# Design review: a minibinder for acyl-CoA thioester hydrolase

The target is an acyl-CoA thioester hydrolase from Pseudomonadota.

Target sequence: METLKAVAHPWLCDAMGHMNVRFYTAFFDDASSFFVGGLGGGVDQLADAHLGWADVRHVVEFREEIRSGGLLRVCTRVIKVGRTSLTFQHELTGPCGNLHATMEVVSVMFDLEKRQAVPLPDTIRTAAEHLLSQQVD

Starting binder: REKEVRDFLLDKGLVKPEDIISINSMSTSDSSFAILFLFKSDDDIGRVFVYKDSKKGKVSVSYREGEAAKKIAEELKKYFN

This is the structural model for those sequences.
Amino acid sequence: METLKAVAHPWLCDAMGHMNVRFYTAFFDDASSFFVGGLGGGVDQLADAHLGWADVRHVVEFREEIRSGGLLRVCTRVIKVGRTSLTFQHELTGPCGNLHATMEVVSVMFDLEKRQAVPLPDTIRTAAEHLLSQQVD
Amino acid sequence: REKEVRDFLLDKGLVKPEDIISINSMSTSDSSFAILFLFKSDDDIGRVFVYKDSKKGKVSVSYREGEAAKKIAEELKKYFN
Repeated sequence: METLKAVAHPWLCDAMGHMNVRFYTAFFDDASSFFVGGLGGGVDQLADAHLGWADVRHVVEFREEIRSGGLLRVCTRVIKVGRTSLTFQHELTGPCGNLHATMEVVSVMFDLEKRQAVPLPDTIRTAAEHLLSQQVD
Repeated sequence: REKEVRDFLLDKGLVKPEDIISINSMSTSDSSFAILFLFKSDDDIGRVFVYKDSKKGKVSVSYREGEAAKKIAEELKKYFN
């Protein structure tokens, strides 16, 4: 699933013409928010139930530096649907499909009042399981 | 729908073309969609997120980073009702 498309504008890059690491993280964080929002799990969508996502693990790998001016894409796939957690992975690719970076996320559905993990809501679980069933490894 | 949002933002003068980083849309059900808008804001990335569910008549909009994002969020909320 495409969760972000952007251009590596010169103002995103450092003095050497390579995209600054903080913007990789910004793109991945925004892609995560968009992805879970698409499953019905955005901040405003969960607010009435006092639920939220708690990211418990990020694993980032950097493969190739991003040069100024390139078109960038983030594609996101579900890795695992747990009882209280969702594992998904972002892949950041360039115009030729070359892999620049990846981030794997483990996020837990959290009751914000009781401060404890709770099962994924059925609508989110169903949407995530649907995506997982459509993916080809 | 991405083109629709792009045209709206540019026609209203809410963002310059060169400041647009990303406009992404996703259908979240048969009656709902989400939009993620990223743009240059004071040497950082501004963000506006839109969610609309036509069955519930709900439009929610959130934003990050400053008055430009706030204004864009307000205008998109009006636009989508």

All structures and binding changes here are computed predictions, not laboratory measurements.

## A34T

Following A34T, the binder is predicted to hold the target about as tightly as before. The starting design has no reliable placement on the target, and a threonine in its second strand does not supply one. The starting sequence remains the working design.

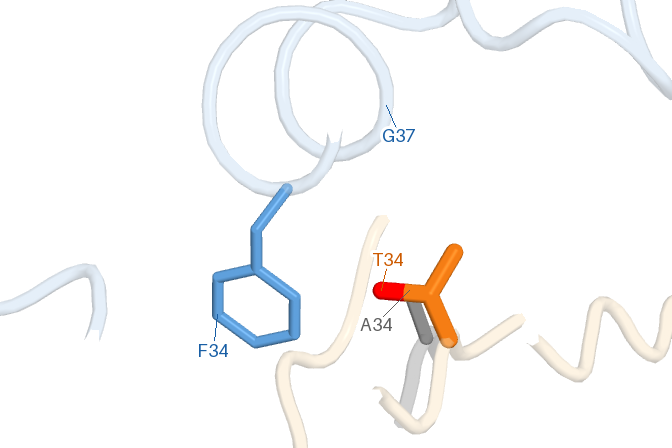
A34T beside target Phe34 and Gly37, with the old side chain gray, the new one orange and target residues blue. The close-ups each come from a single predicted structure, whose polar contacts are dashed; the text counts only contacts that most of the models share.

## S32L

Mutant S32L shows a large gain in predicted affinity and becomes the working design. The complex now takes a definite shape, with the new leucine in the binder's second strand lying against target Gly38. Glycine leaves an exposed patch of helix, which leucine can plausibly cover better than a small, polar serine.

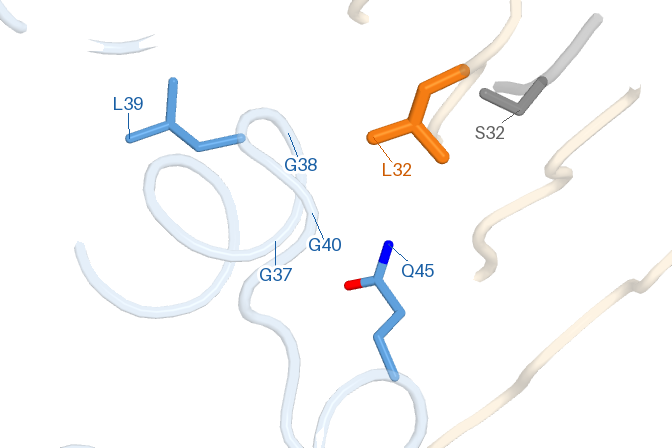
S32L with target Gly37, Gly38, Leu39, Gly40 and Gln45.

## L36V/Y51H/V61N

Here L36V/Y51H/V61N is examined. Predicted binding is greatly diminished, the placement becomes uncertain, and the mutant is dropped. Binder Leu36 and Tyr51 both rest on target Phe34 in the working design, while Val61 only grazes target Asp44. Shrinking both partners of the target ring may be the cause, but no mutation is tested alone.

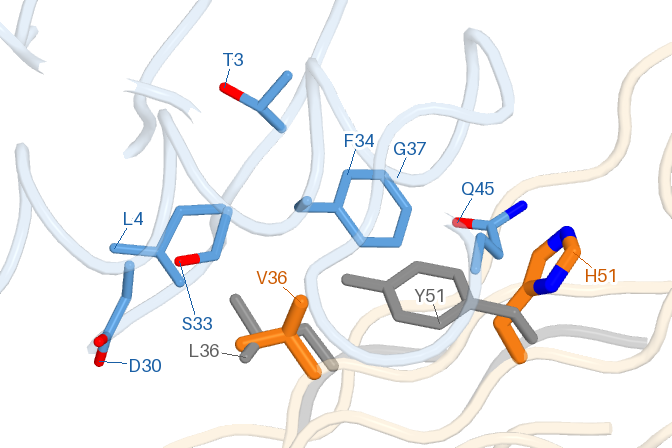
Y51H and L36V near target Ser33, Phe34, Gly37 and Gln45.

## I20Y

The I20Y mutant, modelled with the target, seems no different as a binder and is not kept. Either side chain in this binder loop just brushes target His9. Elsewhere, binder Tyr51 loses its hydrogen bond to the backbone of target Ser33, a hint that this bond is dispensable.

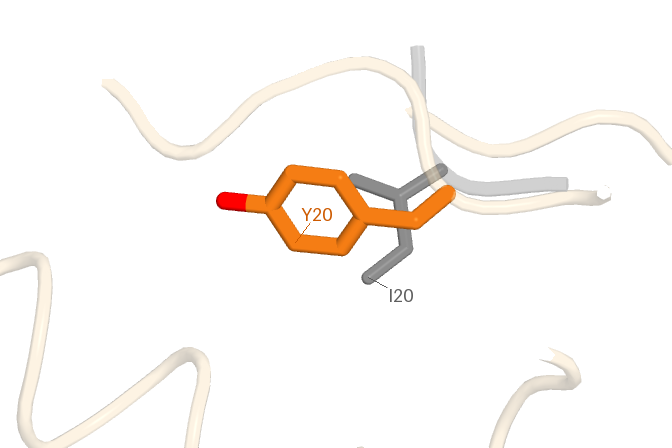
I20Y, with no target residue close enough to be drawn.

## K40I/Y51F/K58S

With K40I/Y51F/K58S, the binder is expected to bind far less tightly, so the working design stands. Binder Ile40 keeps the lysine's contact with target Trp11 and adds target His9, but binder Ile21 loses Trp11. Binder Phe51 retains the tyrosine's packing without its hydrogen bond, and Ser58 gives up a salt bridge to target Asp48. This mutant alone cannot separate these effects.

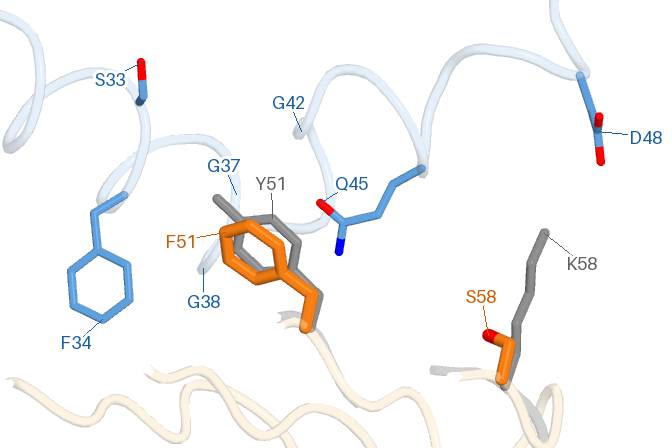
Y51F and K58S with target Ser33, Phe34, Gly37, Gln45 and Asp48.

## K40A

Mutant K40A brings a large loss in predicted affinity and is discarded. Lys40, in the binder's second strand, lies against target Trp11, which alanine can scarcely reach. Binder Ile45 picks up a contact with the tryptophan without making up the loss. A long chain ending in a positive charge probably suits this aromatic ring.

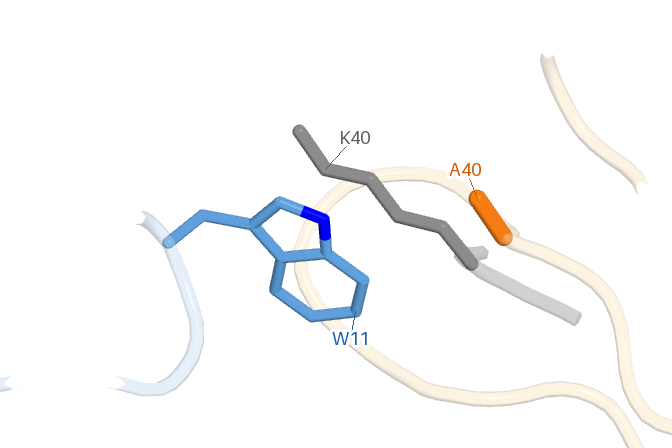
K40A beside target Trp11.

## Y51F

Taken alone, Y51F enhances predicted binding and joins the working design. The ring, in the binder's third strand, still meets target Phe34, Gly37 and Gln45, and binder Ile45 gains target Leu12. The hydrogen bond to target Ser33 goes with the hydroxyl, so the ring appears to be what matters. The earlier K40I/Y51F/K58S loss now points toward K40I, K58S or both.

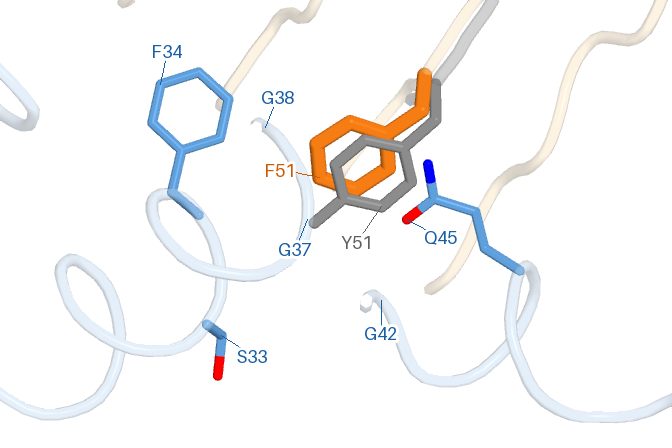
Y51F with target Ser33, Phe34, Gly37 and Gln45.

## E2D/N24D/A34L

In the model, E2D/N24D/A34L seems a much weaker binder, with no dependable placement, and is set aside. In the working design, binder Glu2 forms a salt bridge with target Lys5, and binder Asn24 touches target Leu4 and hydrogen-bonds to the Lys5 backbone. Binder Ala34 sits against target Phe34. A shorter acid, a charge beside the target's backbone or crowding by leucine could each be responsible.

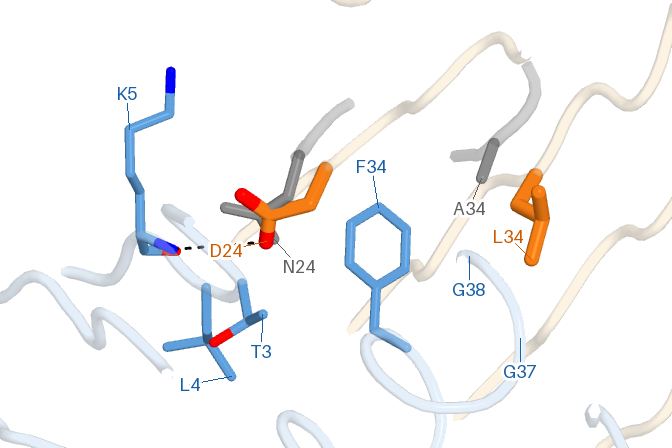
N24D and A34L near target Leu4, Lys5, Phe34 and Gly38.

## R47Y/F49H/S60I

Following R47Y/F49H/S60I, binding is predicted to be far weaker and the complex is no longer well defined. The working design keeps Arg47, which forms a salt bridge with target Asp30, Phe49, which covers target Ser33 and Phe34, and Ser60, which meets target Asp44. Losing a charge pair and a hydrophobic ring from the binder's third strand is a plausible, though unisolated, cause.

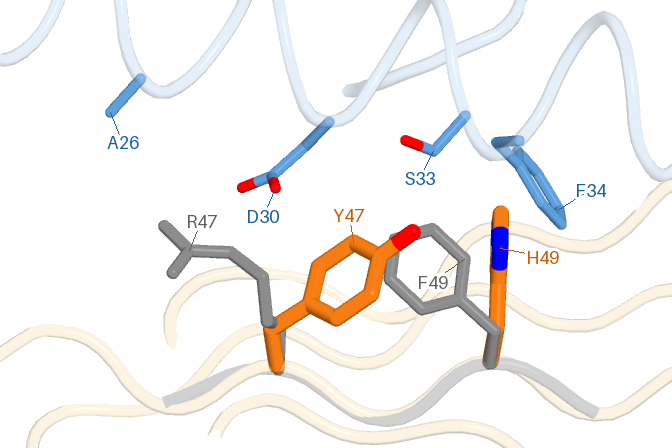
F49H and R47Y laid onto the earlier design's pose, with target Ala26, Asp30, Ser33 and Phe34.

## S62M

Mutant S62M gives a loss in predicted affinity and is not adopted. Ser62, in the binder's fourth strand, has no lasting contact with the target, whereas methionine reaches target Val43. The contacts do not explain the decline.

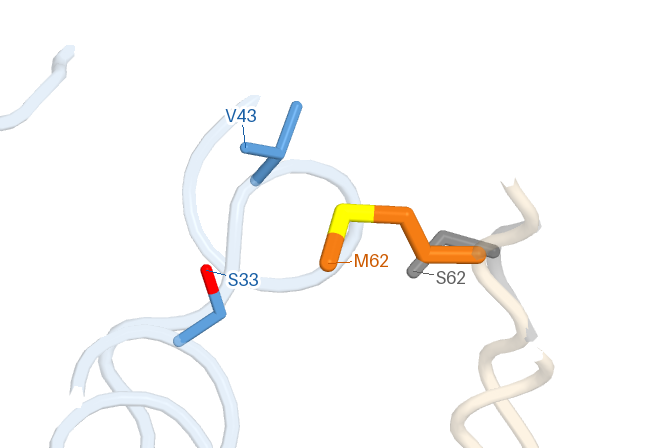
S62M with target Ser33 and Val43.

## I21V/S22G/S62M

Here S62M returns within I21V/S22G/S62M. Predicted binding is enhanced, and all three mutations enter the working design. Binder Ile21 lay against target Ala6 and Trp11; the smaller valine meets Trp11 and Phe27 and forms a backbone-to-backbone hydrogen bond with target Val7. Binder Gly22 loses the serine's bond to the target Lys5 backbone, but binder Ile20 gains a backbone hydrogen bond to target His9.

Smaller side chains may let the binder's first strand settle closer to the target's strand. Binder Met62 again touches target Val43, but since S62M alone was unfavorable, the gain more likely involves I21V, S22G or both.

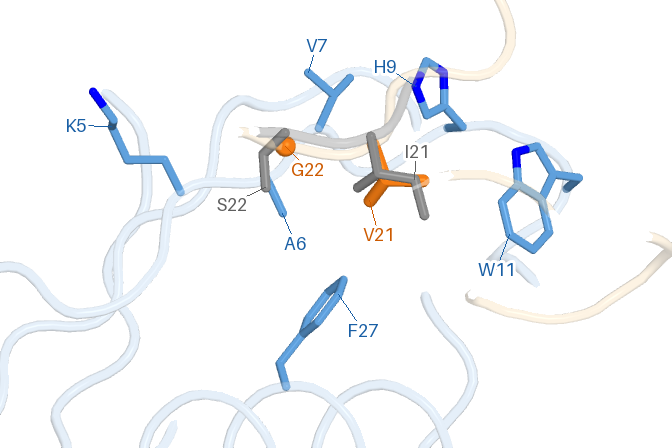
I21V and S22G with target Lys5, Ala6, Val7, His9, Trp11 and Phe27.

## T28V/S29V/I35L

The modelled T28V/S29V/I35L mutant appears to be a stronger binder and becomes the working design. In a binder loop, Val28 keeps the threonine's contact with target Met1 and trades its packing and hydrogen bond at target Gly38 for target Leu39 and Leu131. Binder Val29 also reaches target Leu39, where serine made no consistent contact. Binder Leu35, like isoleucine, only skims target Phe34. Matching a nonpolar loop to a nonpolar patch is the likeliest explanation, although the mutations are not separated.

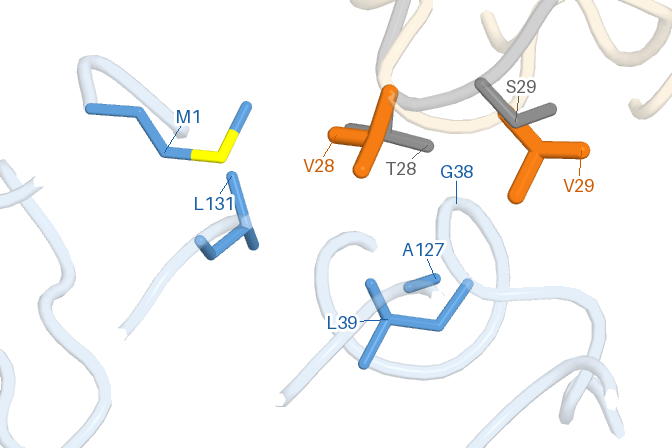
T28V and S29V with target Met1, Gly38, Leu39, Ala127 and Leu131.

## K40M

After K40M, the binder is expected to bind less tightly, and Lys40 stays. Methionine touches more of the target, adding His9 and Leu12 to Trp11. However, binder Val21 loses that tryptophan, and binder Asp43 loses its backbone hydrogen bond to target Arg22. Together with K40A, this suggests that length helps but does not replace lysine's charged tip.

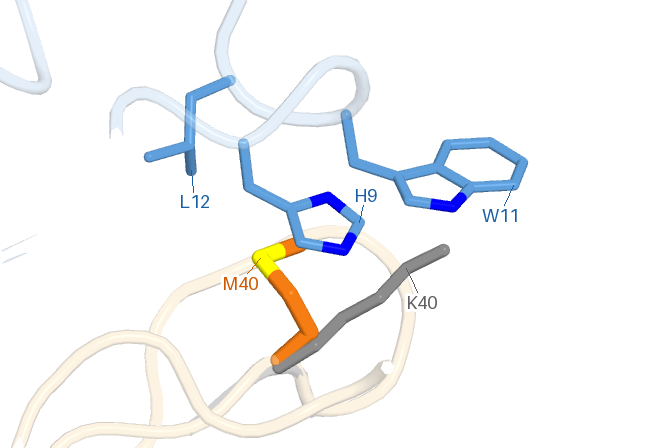
K40M with target His9, Trp11 and Leu12.

## M26F/V28L/K40I

Mutant M26F/V28L/K40I shows a large loss in predicted affinity, cannot be placed reliably and is dropped. In the working design, binder Met26 fits among target Met1, Thr3, Phe34 and Gly38, and binder Val28 occupies the neighboring nonpolar patch. Bulkier residues may crowd these sites, but the mutant also removes binder Lys40 from target Trp11, which is costly by itself.

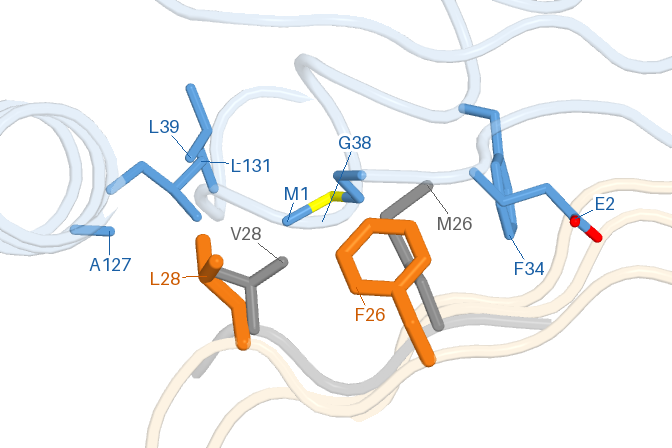
M26F and V28L near target Met1, Phe34, Gly38, Leu39 and Leu131.

## L32R/L36E/K40M

With L32R/L36E/K40M, predicted binding is greatly diminished and the binder's position becomes uncertain, so the working design is unchanged. Charges replace the binder leucines that cover target Gly38 and Phe34, and burying charge against such surfaces is generally costly. K40M alone gave a smaller loss, suggesting that one or both charges add to the damage.

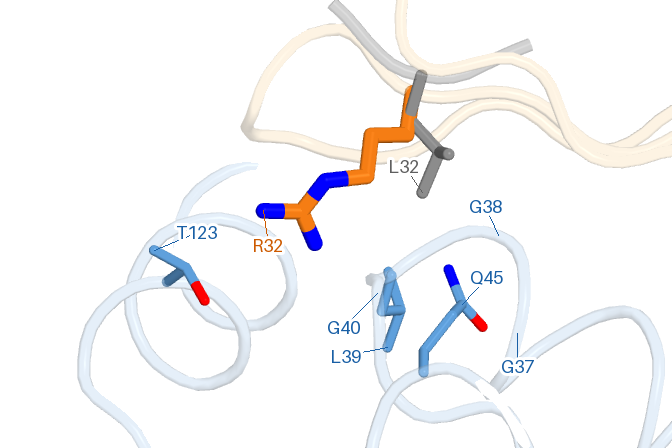
L32R laid onto the earlier design's pose, with target Gly37, Gly38, Leu39, Gly40 and Gln45.

## V21Y/M26I/L36Y

The V21Y/M26I/L36Y mutant is modelled as a far weaker binder and is not kept. Binder Tyr21 reaches only target His9, giving up Ala6, Trp11, Phe27 and the backbone bond to Val7. Binder Ile26 loses target Thr3, while Tyr36 adds target Leu4 to its Phe34 contact. Binder Ile20, Val29 and Leu32 also lose their contacts, and a regained salt bridge from binder Lys58 to target Asp48 does not compensate. The added bulk may push the strands apart and shift the whole interface.

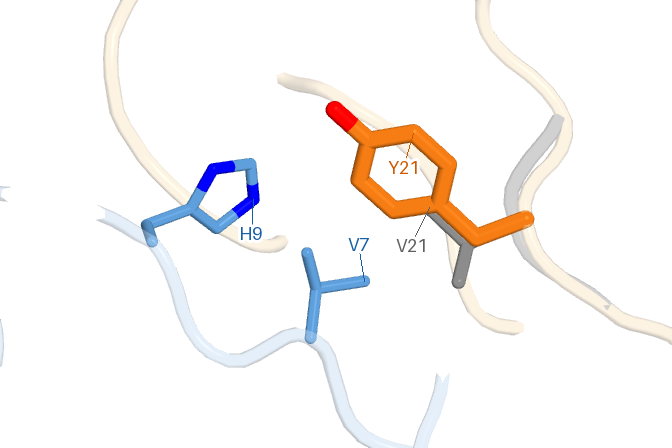
V21Y with target Val7 and His9, the old binder laid onto the new pose.

## D30P/F37L/M62S

Following D30P/F37L/M62S, the binder is predicted to bind about as tightly as the working design, which is retained. Binder positions 30 and 37 make no sustained target contact before or after. Binder Ser62 lets go of target Val43 and only grazes target Asp44, further evidence that Met62 contributes little.

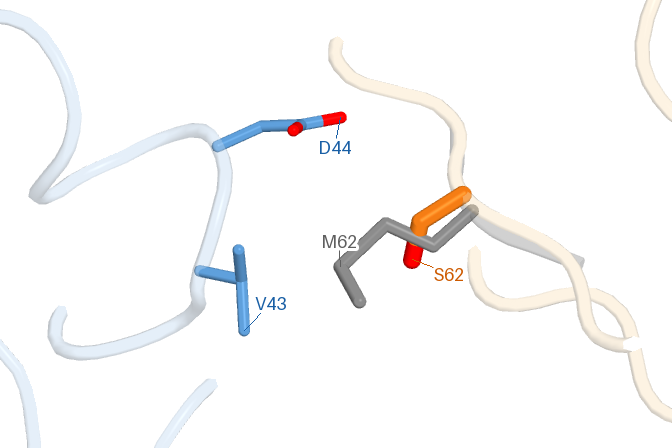
M62S with target Val43 and Asp44.

## F49K

Mutant F49K brings a large loss in predicted affinity and is discarded. Binder Phe49 spreads over target Asp30, Ser33 and Phe34, whereas lysine makes only a hydrogen bond to Ser33. Neighboring binder Phe51 also loses target Phe34. The ring seems to support an aromatic cluster that a polar bond cannot replace.

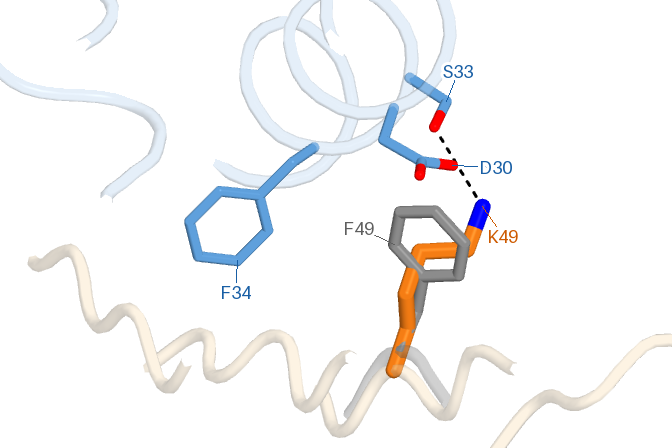
F49K with target Asp30, Ser33 and Phe34.

## The final design

The best design is the one reached with T28V/S29V/I35L, and carries I21V/S22G/T28V/S29V/S32L/I35L/Y51F/S62M overall. It is predicted to bind far better than the start, with a well-defined interface.

Final binder: REKEVRDFLLDKGLVKPEDIVGINSMSVVDSLFALLFLFKSDDDIGRVFVFKDSKKGKVSVMYREGEAAKKIAEELKKYFN

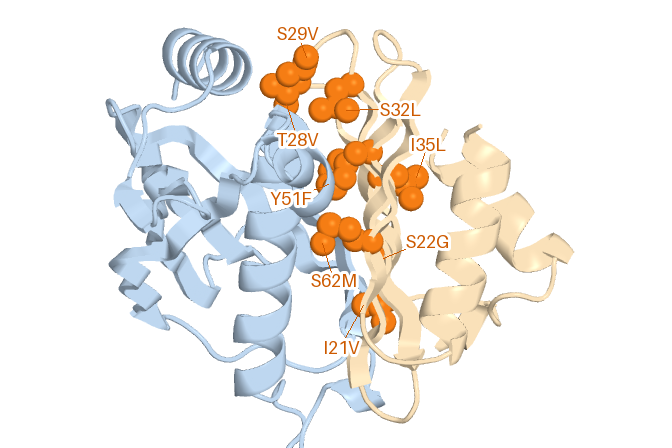
The final complex, with the target pale blue, the binder pale orange and side chains that differ from the start as orange spheres.

## What this target wants from a binder

The predictions favor a nonpolar sheet face over the target helix bearing Phe34, Gly37 and Gly38. Binder Leu32 and the rings of Phe49 and Phe51 have the most direct support, and the ring at 51 does better without a hydroxyl. Binder Met26, Ala34 and Leu36 complete the cover of target Phe34, while loop valines at 28 and 29 extend it to the patch formed by target Met1, Leu39 and Leu131.

Along the target's N-terminal strand, the models favor a compact binder Val21 and hydrogen bonds from binder positions 20, 21 and 24 to the target. Target Trp11 prefers lysine at binder position 40. Salt bridges join binder Arg47 and Arg64 to target Asp30, binder Asp44 to target Arg22, and binder Glu2 to target Lys5, though none is tested alone.

The predictions argue against replacing binder Lys40 or putting charge on the nonpolar face. They also disfavor added bulk at binder positions 21, 26, 28, 34 and 36, on the weaker evidence of combined mutations. Side chains at binder positions 20, 30 and 37 appear to matter little, and extra hydrophobic contacts, as K40M and S62M show, do not by themselves improve predicted binding.